# Side-chain variants of a nanobody designed against a Holdemania YdjC-like protein

Target, the YdjC-like protein from Holdemania: MTRMKRCLVKADDYGFTEAISLGILKAYREGIVRSTGVMVNMPAAPAALGWLREAEGLCLGLHINIVVGKPAADPALIPNLIDEQGVFHSSKKYRAELAAGRDPIPDLDQAVAEVEAQIRRFIALTGRRPEYLEGHAVRSPHLLEAMALLAKRYDLPHLSYLENCDHRLTERPQRAASIYPFYDQGVEPAAYFTEDLGGIAELPLSLVTLHPGYLDREIYRMSSFTDVRIKDLEAATAPEVKAWFAKKDIALISFRDITQY

Starting nanobody (VHH): EVQLLESGGGEVQPGGSLRLSCAASGFFISRNDMHWYRQAPGKQREWVSTILANGRTEYAESVKGRFTISRDNAKNTLYLQMSSLRAEDTAVYYCARSFPDMMDPDVWGQGTLVTVKP

Backbone model:
Amino acid sequence: MTRMKRCLVKADDYGFTEAISLGILKAYREGIVRSTGVMVNMPAAPAALGWLREAEGLCLGLHINIVVGKPAADPALIPNLIDEQGVFHSSKKYRAELAAGRDPIPDLDQAVAEVEAQIRRFIALTGRRPEYLEGHAVRSPHLLEAMALLAKRYDLPHLSYLENCDHRLTERPQRAASIYPFYDQGVEPAAYFTEDLGGIAELPLSLVTLHPGYLDREIYRMSSFTDVRIKDLEAATAPEVKAWFAKKDIALISFRDITQY
Amino acid sequence: EVQLLESGGGEVQPGGSLRLSCAASGFFISRNDMHWYRQAPGKQREWVSTILANGRTEYAESVKGRFTISRDNAKNTLYLQMSSLRAEDTAVYYCARSFPDMMDPDVWGQGTLVTVKP
């Protein structure tokens, strides 16, 4: 019997702002999103997580954020992660360190302290452990190691650019081609899926990463990723996209379906 | 298919000016974070400047006030206007793209050499 093809559709940045979070929730309730990574250190996260009480089918990961906002850990434990204002260093610093071939997170134990604090905050806000760990925006050997150590300690899957996937995952998903270059070519959002421009039907287990969201003024202040989010929301909620997955016999799954215990 | 092609490098006297260009194809620069980096022979690569998709600009302290990043979205071209050039600005200059909010560039040009004479 041929195994049904499966697609993981992941929406990043839950909790970043209230508007972003409402868009992700719509993409789950009305669309193809089955997993979302939560940014628990953002001011909007408590309210946004409260909205998920009736969304138990949505797989909730921890989207570790060390590049925007305030840390979750005691500032005294992580002096190298924060500036004089007590917030994470700006993207300029991270770009400079990465360009020089240095780890932008110079201290493993400070990375561990912050990652564990974000895990604890996730539990405090939701009453549940995160279903997976992943990083936001920055490639750091120390951050990757911290996530691996804590994934083992908390018995969680760890997502690390899929090259270093934790053994808790029973399978390694393969990335579909990104939707974003197709937007530059003028492709309508739903057509990325209905014309299979990502090559999803060619993969036994595909991963599609989207950033659906409604927009508020806060996102324009905190991210350069703005208007594209409403295109992702359109693509993720289009009825013809759901119909395409059904027609191609591709199951929409979450990381729950590829995690072993 | 996605390409970045730098031009405008050359030799210049101290205190002089140059304008670097980077022609992009296969994507819109207006929808991405666009960057200039440089690398002097035998030295580590150095971030120089960024123009974010929303138009905000950022500069390394070493070039602030002397270099200006800009773009022409209709021509899909990124620019670096360099003035008050110094010997330490001698380097190969690279154009790069990253998706918004990603710190690592995913597309690089081949570079253009700027030499500031002693």

The site comprises a target helix bearing Lys92 and Arg95, a loop around Ala137, helical residues Tyr180 and Asp184, and the stretch from Tyr220 to Phe225. All three complementarity-determining regions (CDRs) and part of the framework contact it. Numbering is sequential along each chain and follows no antibody scheme.

Every structure and outcome described here is computed rather than measured. Each round mutates the parent sequence, the best nanobody up to that point.

## 1. N54M/M103F

Predicted binding by the N54M/M103F variant trails far behind that of the parent sequence, which is kept. CDR2 Asn54 only grazes the target, whereas CDR3 Met103 nestles among target Ser91, Tyr94, Arg95, Ala137 and Val138. The variant cannot be placed reliably. A rigid ring may fit poorly where flexible methionine sits, but neither mutation is isolated.

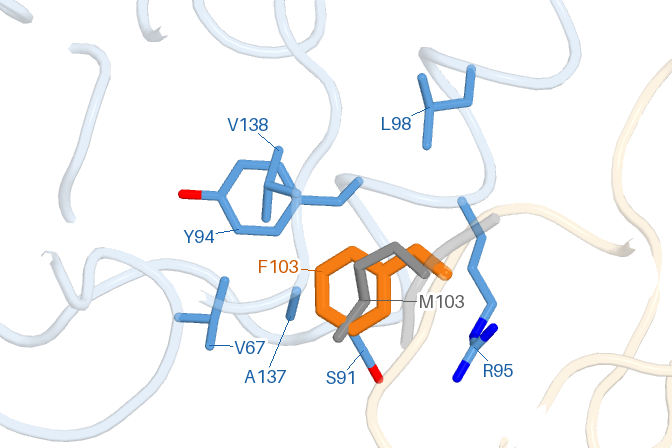
M103F amid target Tyr94, Arg95 and Val138, with the old side chain gray, the new one orange and target residues blue. Here and below, any dashes link polar atoms that lie close in one sampled model; the text follows the consensus of the predictions, so the two can differ.

## 2. F28R/R31T

The F28R/R31T variant's engagement with the target is predicted to intensify, and it becomes the parent sequence. In CDR1, Arg28 retains phenylalanine's contact with target Asp184 and adds a hydrogen bond from its own backbone. Thr31 hydrogen-bonds to Asp184, giving up arginine's salt bridge there and its bond to the target Tyr183 backbone. Removing a positive charge near target Lys231 may help, although neither mutation can be credited alone.

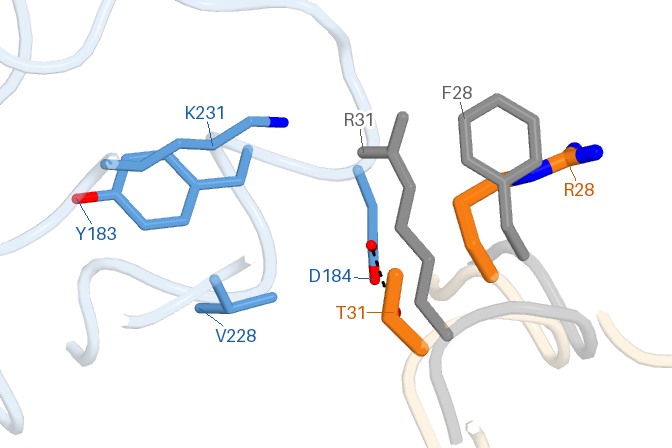
F28R/R31T beside target Tyr183, Asp184 and Lys231.

## 3. T50W

For T50W, modelled binding is much lower, and the mutation is dropped. CDR2 Thr50 lies against target Arg95, which binder Asp33, His35, Trp47 and Glu58 also surround. No dependable complex emerges with tryptophan, suggesting that this crowded spot lacks room for an indole.

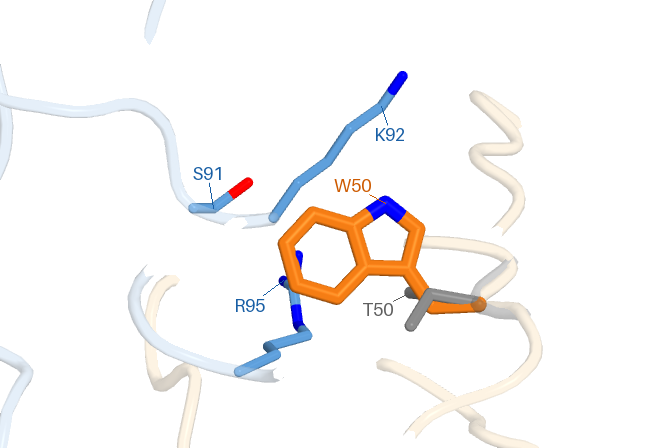
T50W, laid onto the earlier design's pose, near target Ser91, Lys92 and Arg95.

## 4. D104W

With D104W, the binder is expected to hold the target far more loosely, so aspartate stays. CDR3 Asp104 rests against target Leu98 and Arg139, forming a salt bridge with the latter. The variant's placement is uncertain, plausibly because tryptophan removes the complementary charge while adding bulk.

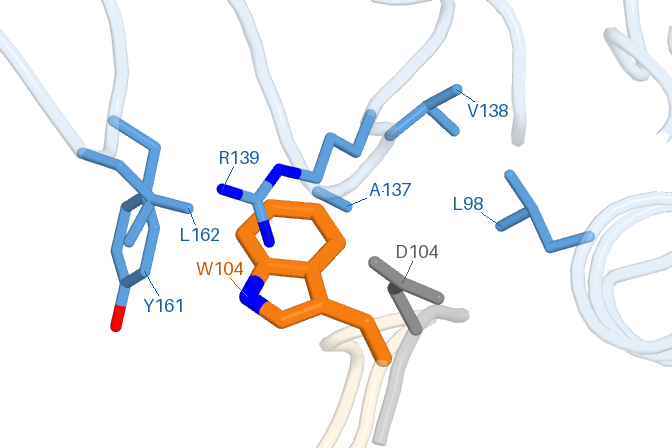
D104W with target Leu98, Val138 and Arg139.

## 5. R28L

The R28L variant is predicted to bind more strongly than the parent sequence and replaces it. Like arginine, Leu28 in CDR1 touches target Asp184 and hydrogen-bonds to it through the binder backbone. These unchanged contacts do not explain the gain.

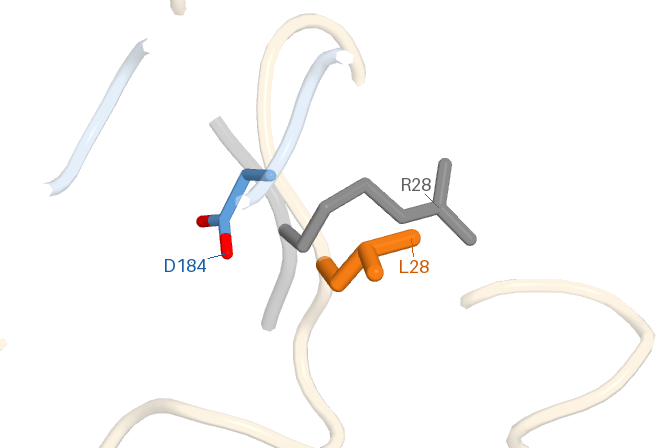
R28L next to target Asp184.

## 6. M102P/M103I

Computed binding by M102P/M103I falls far short of the parent sequence, and both methionines are retained. In CDR3, Met102 contacts target Ala137, while Met103 pairs with that residue backbone to backbone. No convincing binding mode is found for the variant. Proline's constrained backbone or isoleucine's branching could distort this segment, but their effects cannot be separated.

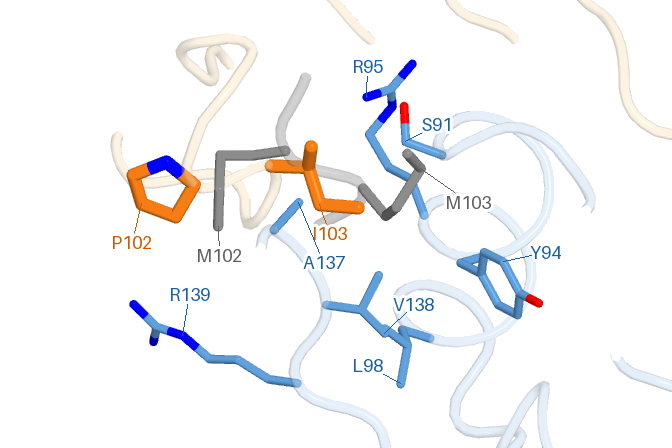
M102P/M103I among target Tyr94, Arg95, Ala137 and Val138.

## 7. T31N

The T31N variant's modelled engagement intensifies, and the mutation is carried forward. Asn31 in CDR1 keeps threonine's hydrogen bond to target Asp184, perhaps with better geometry from the longer amide. Elsewhere, binder Ala53 gains contact with target Ser224, binder Asn54 bonds to the target Tyr220 backbone, and the binder Met102 backbone bonds to target Arg95.

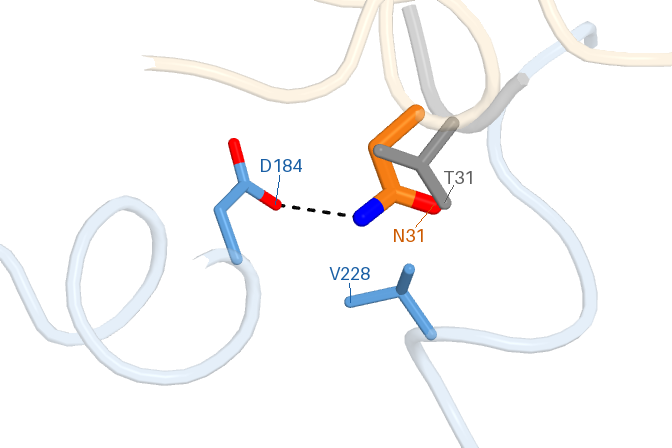
T31N near target Asp184 and Val228.

## 8. D101H

For D101H, predicted binding is much lower, and the parent sequence stands. CDR3 Asp101 forms a hydrogen-bond network with target Ser223 and Ser224. Histidine instead leans on target His211 and Phe225, while binder Ala53 and Asn54 lose contacts with the serines. Ring packing apparently cannot replace a compact carboxylate that accepts hydrogen bonds from this loop.

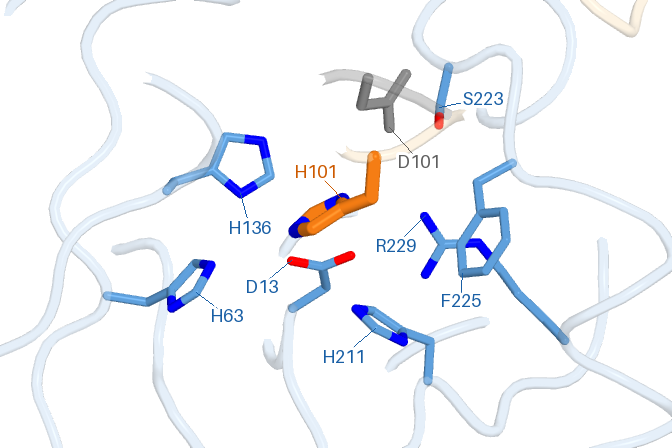
D101H with target His211, Ser223, Phe225 and Arg229.

## 9. M103A

With M103A, the binder is computed to grip the target far more loosely, so methionine remains. Alanine preserves the CDR3 backbone bond to target Ala137 but loses all of methionine's packing, including that against target Val67, Tyr94, Arg95 and Val138. Binder Asp33 also loses its salt bridge to target Arg95. This single mutation suggests that the pocket needs filling and that the backbone bond alone is insufficient.

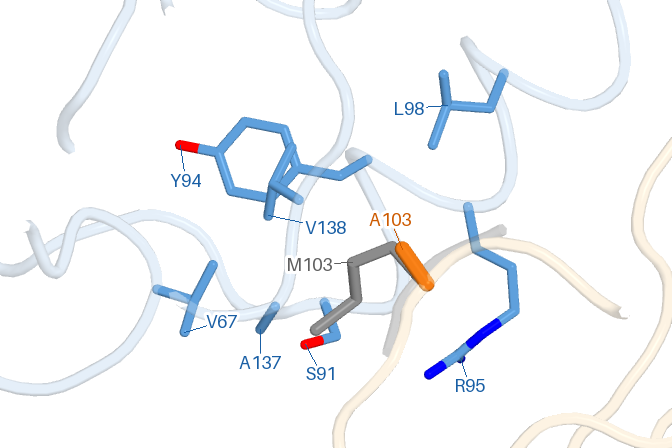
M103A amid target Val67, Tyr94, Arg95, Ala137 and Val138.

## 10. F27R

The F27R variant is predicted to bind more weakly than the parent sequence and is set aside. CDR1 Phe27 scarcely reaches target Asp184, whereas arginine lies against it and adds a bond between the backbones. Binder Asn32 and Arg97 also engage that aspartate, but binder Leu28 loses it, and Arg27 approaches target Lys231. The rearrangement or the charge repulsion may outweigh the added bonds.

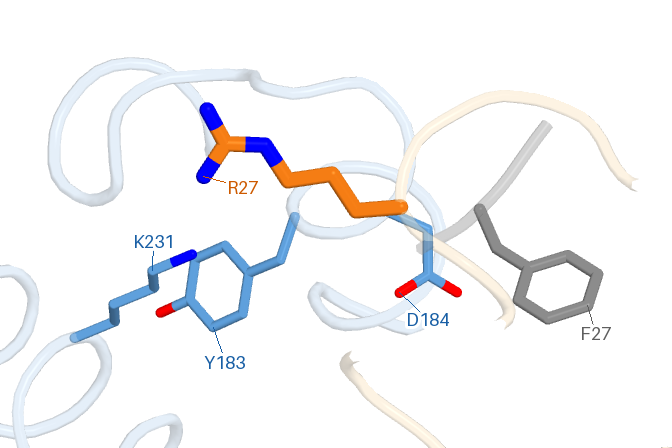
F27R near target Tyr183, Asp184 and Lys231, with the old binder laid onto the new pose.

## 11. L28K

Modelled binding by the L28K variant resembles that of the parent sequence, which keeps leucine. Lysine reproduces the CDR1 packing and backbone bond to target Asp184 without forming a salt bridge, so its charge seems to add little. A few contacts elsewhere lapse without evident cost, including the binder Tyr59 backbone bond to target Lys92.

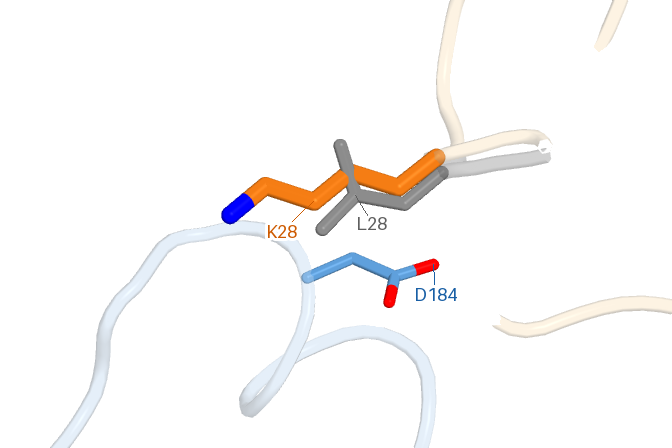
L28K beside target Asp184.

## 12. P100I

The P100I variant's engagement is expected to fade sharply, and proline is kept. CDR3 Pro100 sits against target Ser224 and Phe225, but with isoleucine the binder finds no trustworthy orientation. The proline ring may both fit this surface and hold the loop in shape for neighbouring binder Asp101.

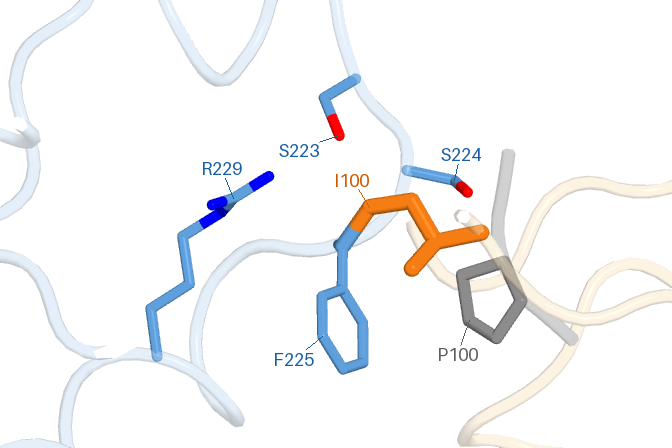
P100I with target Ser223, Ser224 and Phe225.

## 13. R56N/F99V

For R56N/F99V, computed binding is much lower, and neither mutation is retained. CDR2 Arg56 hydrogen-bonds to the target Arg221 backbone, and CDR3 Phe99 meets the rings of target Tyr180, His211 and Phe225. The variant's contacts cannot be assigned reliably. Valine may be too small to span that aromatic cluster, although the double mutation leaves the cause open.

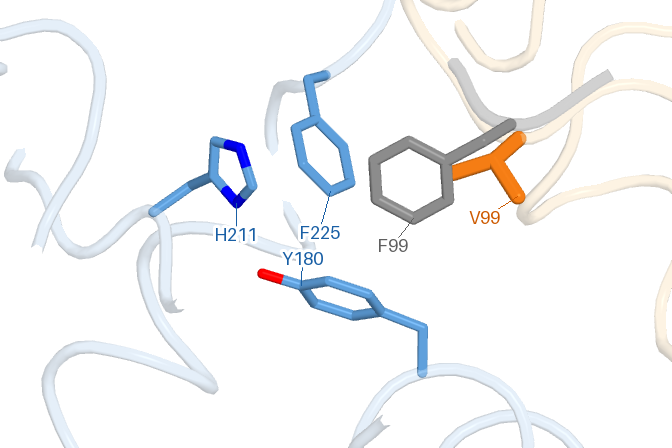
F99V among target Tyr180, His211 and Phe225.

## 14. E58D

With E58D, the binder is predicted to hold the target much like the parent sequence, which remains unchanged. CDR2 Glu58 hydrogen-bonds to target Ser91, touches target Lys92 and forms a salt bridge with target Arg95. The shorter aspartate pairs with Lys92 instead, and binder Asp33 also loses its bridge to Arg95. Either acid seems to suit this basic helix.

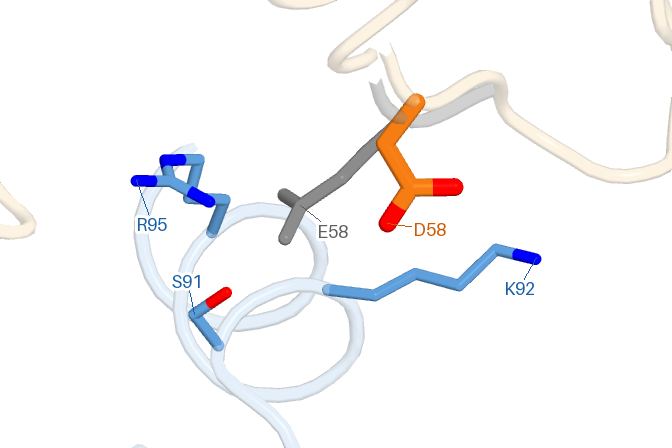
E58D facing target Ser91, Lys92 and Arg95.

## 15. L28K/H35W

The L28K/H35W variant is modelled to bind far more weakly than the parent sequence and is discarded. Lys28 again keeps leucine's contacts with target Asp184, and its neutral result in round 11 points to H35W as the likely cause. Trp35 in CDR1 contacts target Arg95 as histidine does, but binder Asp33 loses its salt bridge there, and framework Gln44 loses packing against target Ala100. The larger ring may wedge the binder away from this helix.

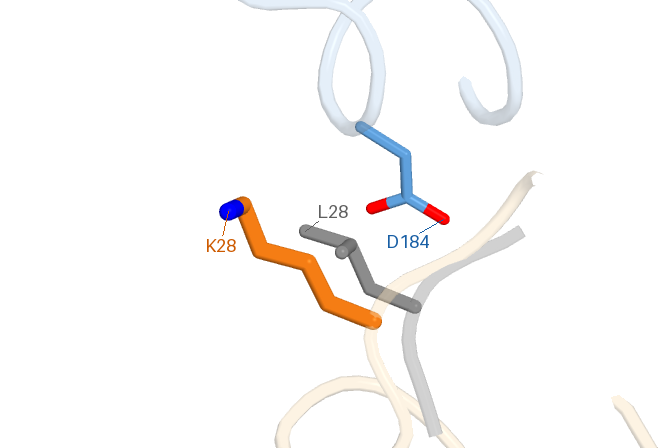
L28K next to target Asp184.

## 16. R56K

Predicted binding by the R56K variant resembles that of the parent sequence, so arginine stays. Lysine loses this CDR2 position's hydrogen bond to the target Arg221 backbone and only brushes target Tyr220 and Arg221. That bond therefore appears dispensable. F99V becomes the likelier cause in round 13, although asparagine at position 56 is never tested alone.

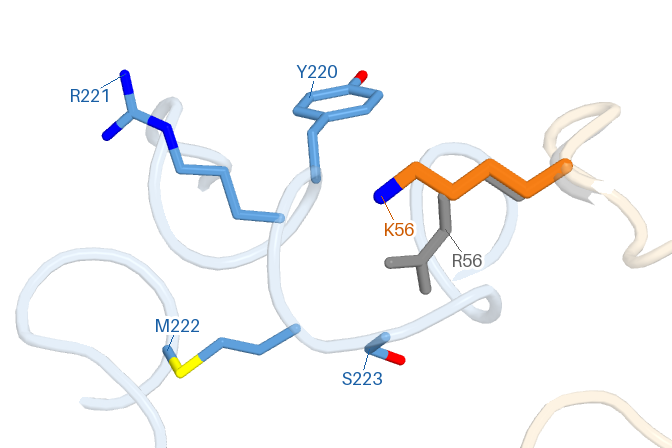
R56K near target Tyr220 and Arg221.

## The best design and what the target favors

The best design comes from round 7. It differs from the start by F28L/R31N, is predicted to bind far better, and has a confidently modelled interface.

Final nanobody: EVQLLESGGGEVQPGGSLRLSCAASGFLISNNDMHWYRQAPGKQREWVSTILANGRTEYAESVKGRFTISRDNAKNTLYLQMSSLRAEDTAVYYCARSFPDMMDPDVWGQGTLVTVKP

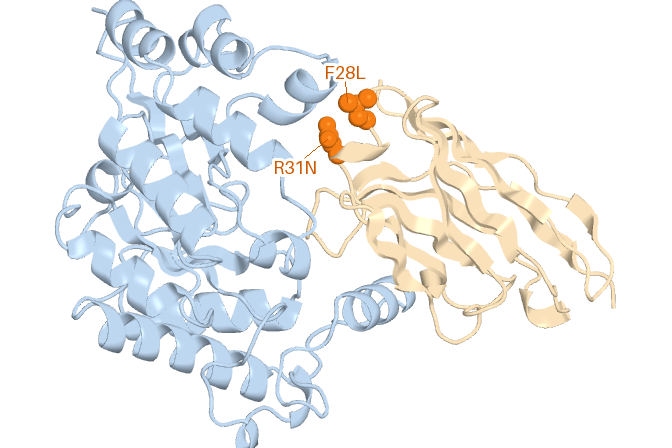
The whole final complex, with the target pale blue, the binder pale orange and the side chains that differ from the start as orange spheres.

The predictions favor an intact CDR3 as the core of the interface. They call for proline at 100 against target Ser224 and Phe225, aspartate at 101 for the target's serines, a long, flexible, nonpolar methionine at 103 for the pocket beside target Tyr94, and an acid at 104 opposite target Arg139. An aromatic ring at 99 and methionine at 102 also appear suitable, though the evidence comes only from double mutations.

Against the target's Lys92–Arg95 helix, the predictions favor an acid at binder position 58 and modest side chains at 35 and 50. Near target Asp184, they prefer asparagine to threonine at binder position 31, and leucine or lysine to arginine at 28. Binder position 56 accepts arginine or lysine.

The changes predicted to weaken binding, and so best avoided, include tryptophan at 35, 50 or 104, isoleucine at 100, histidine at 101, truncation at 103, and arginine at 27, close to target Lys231.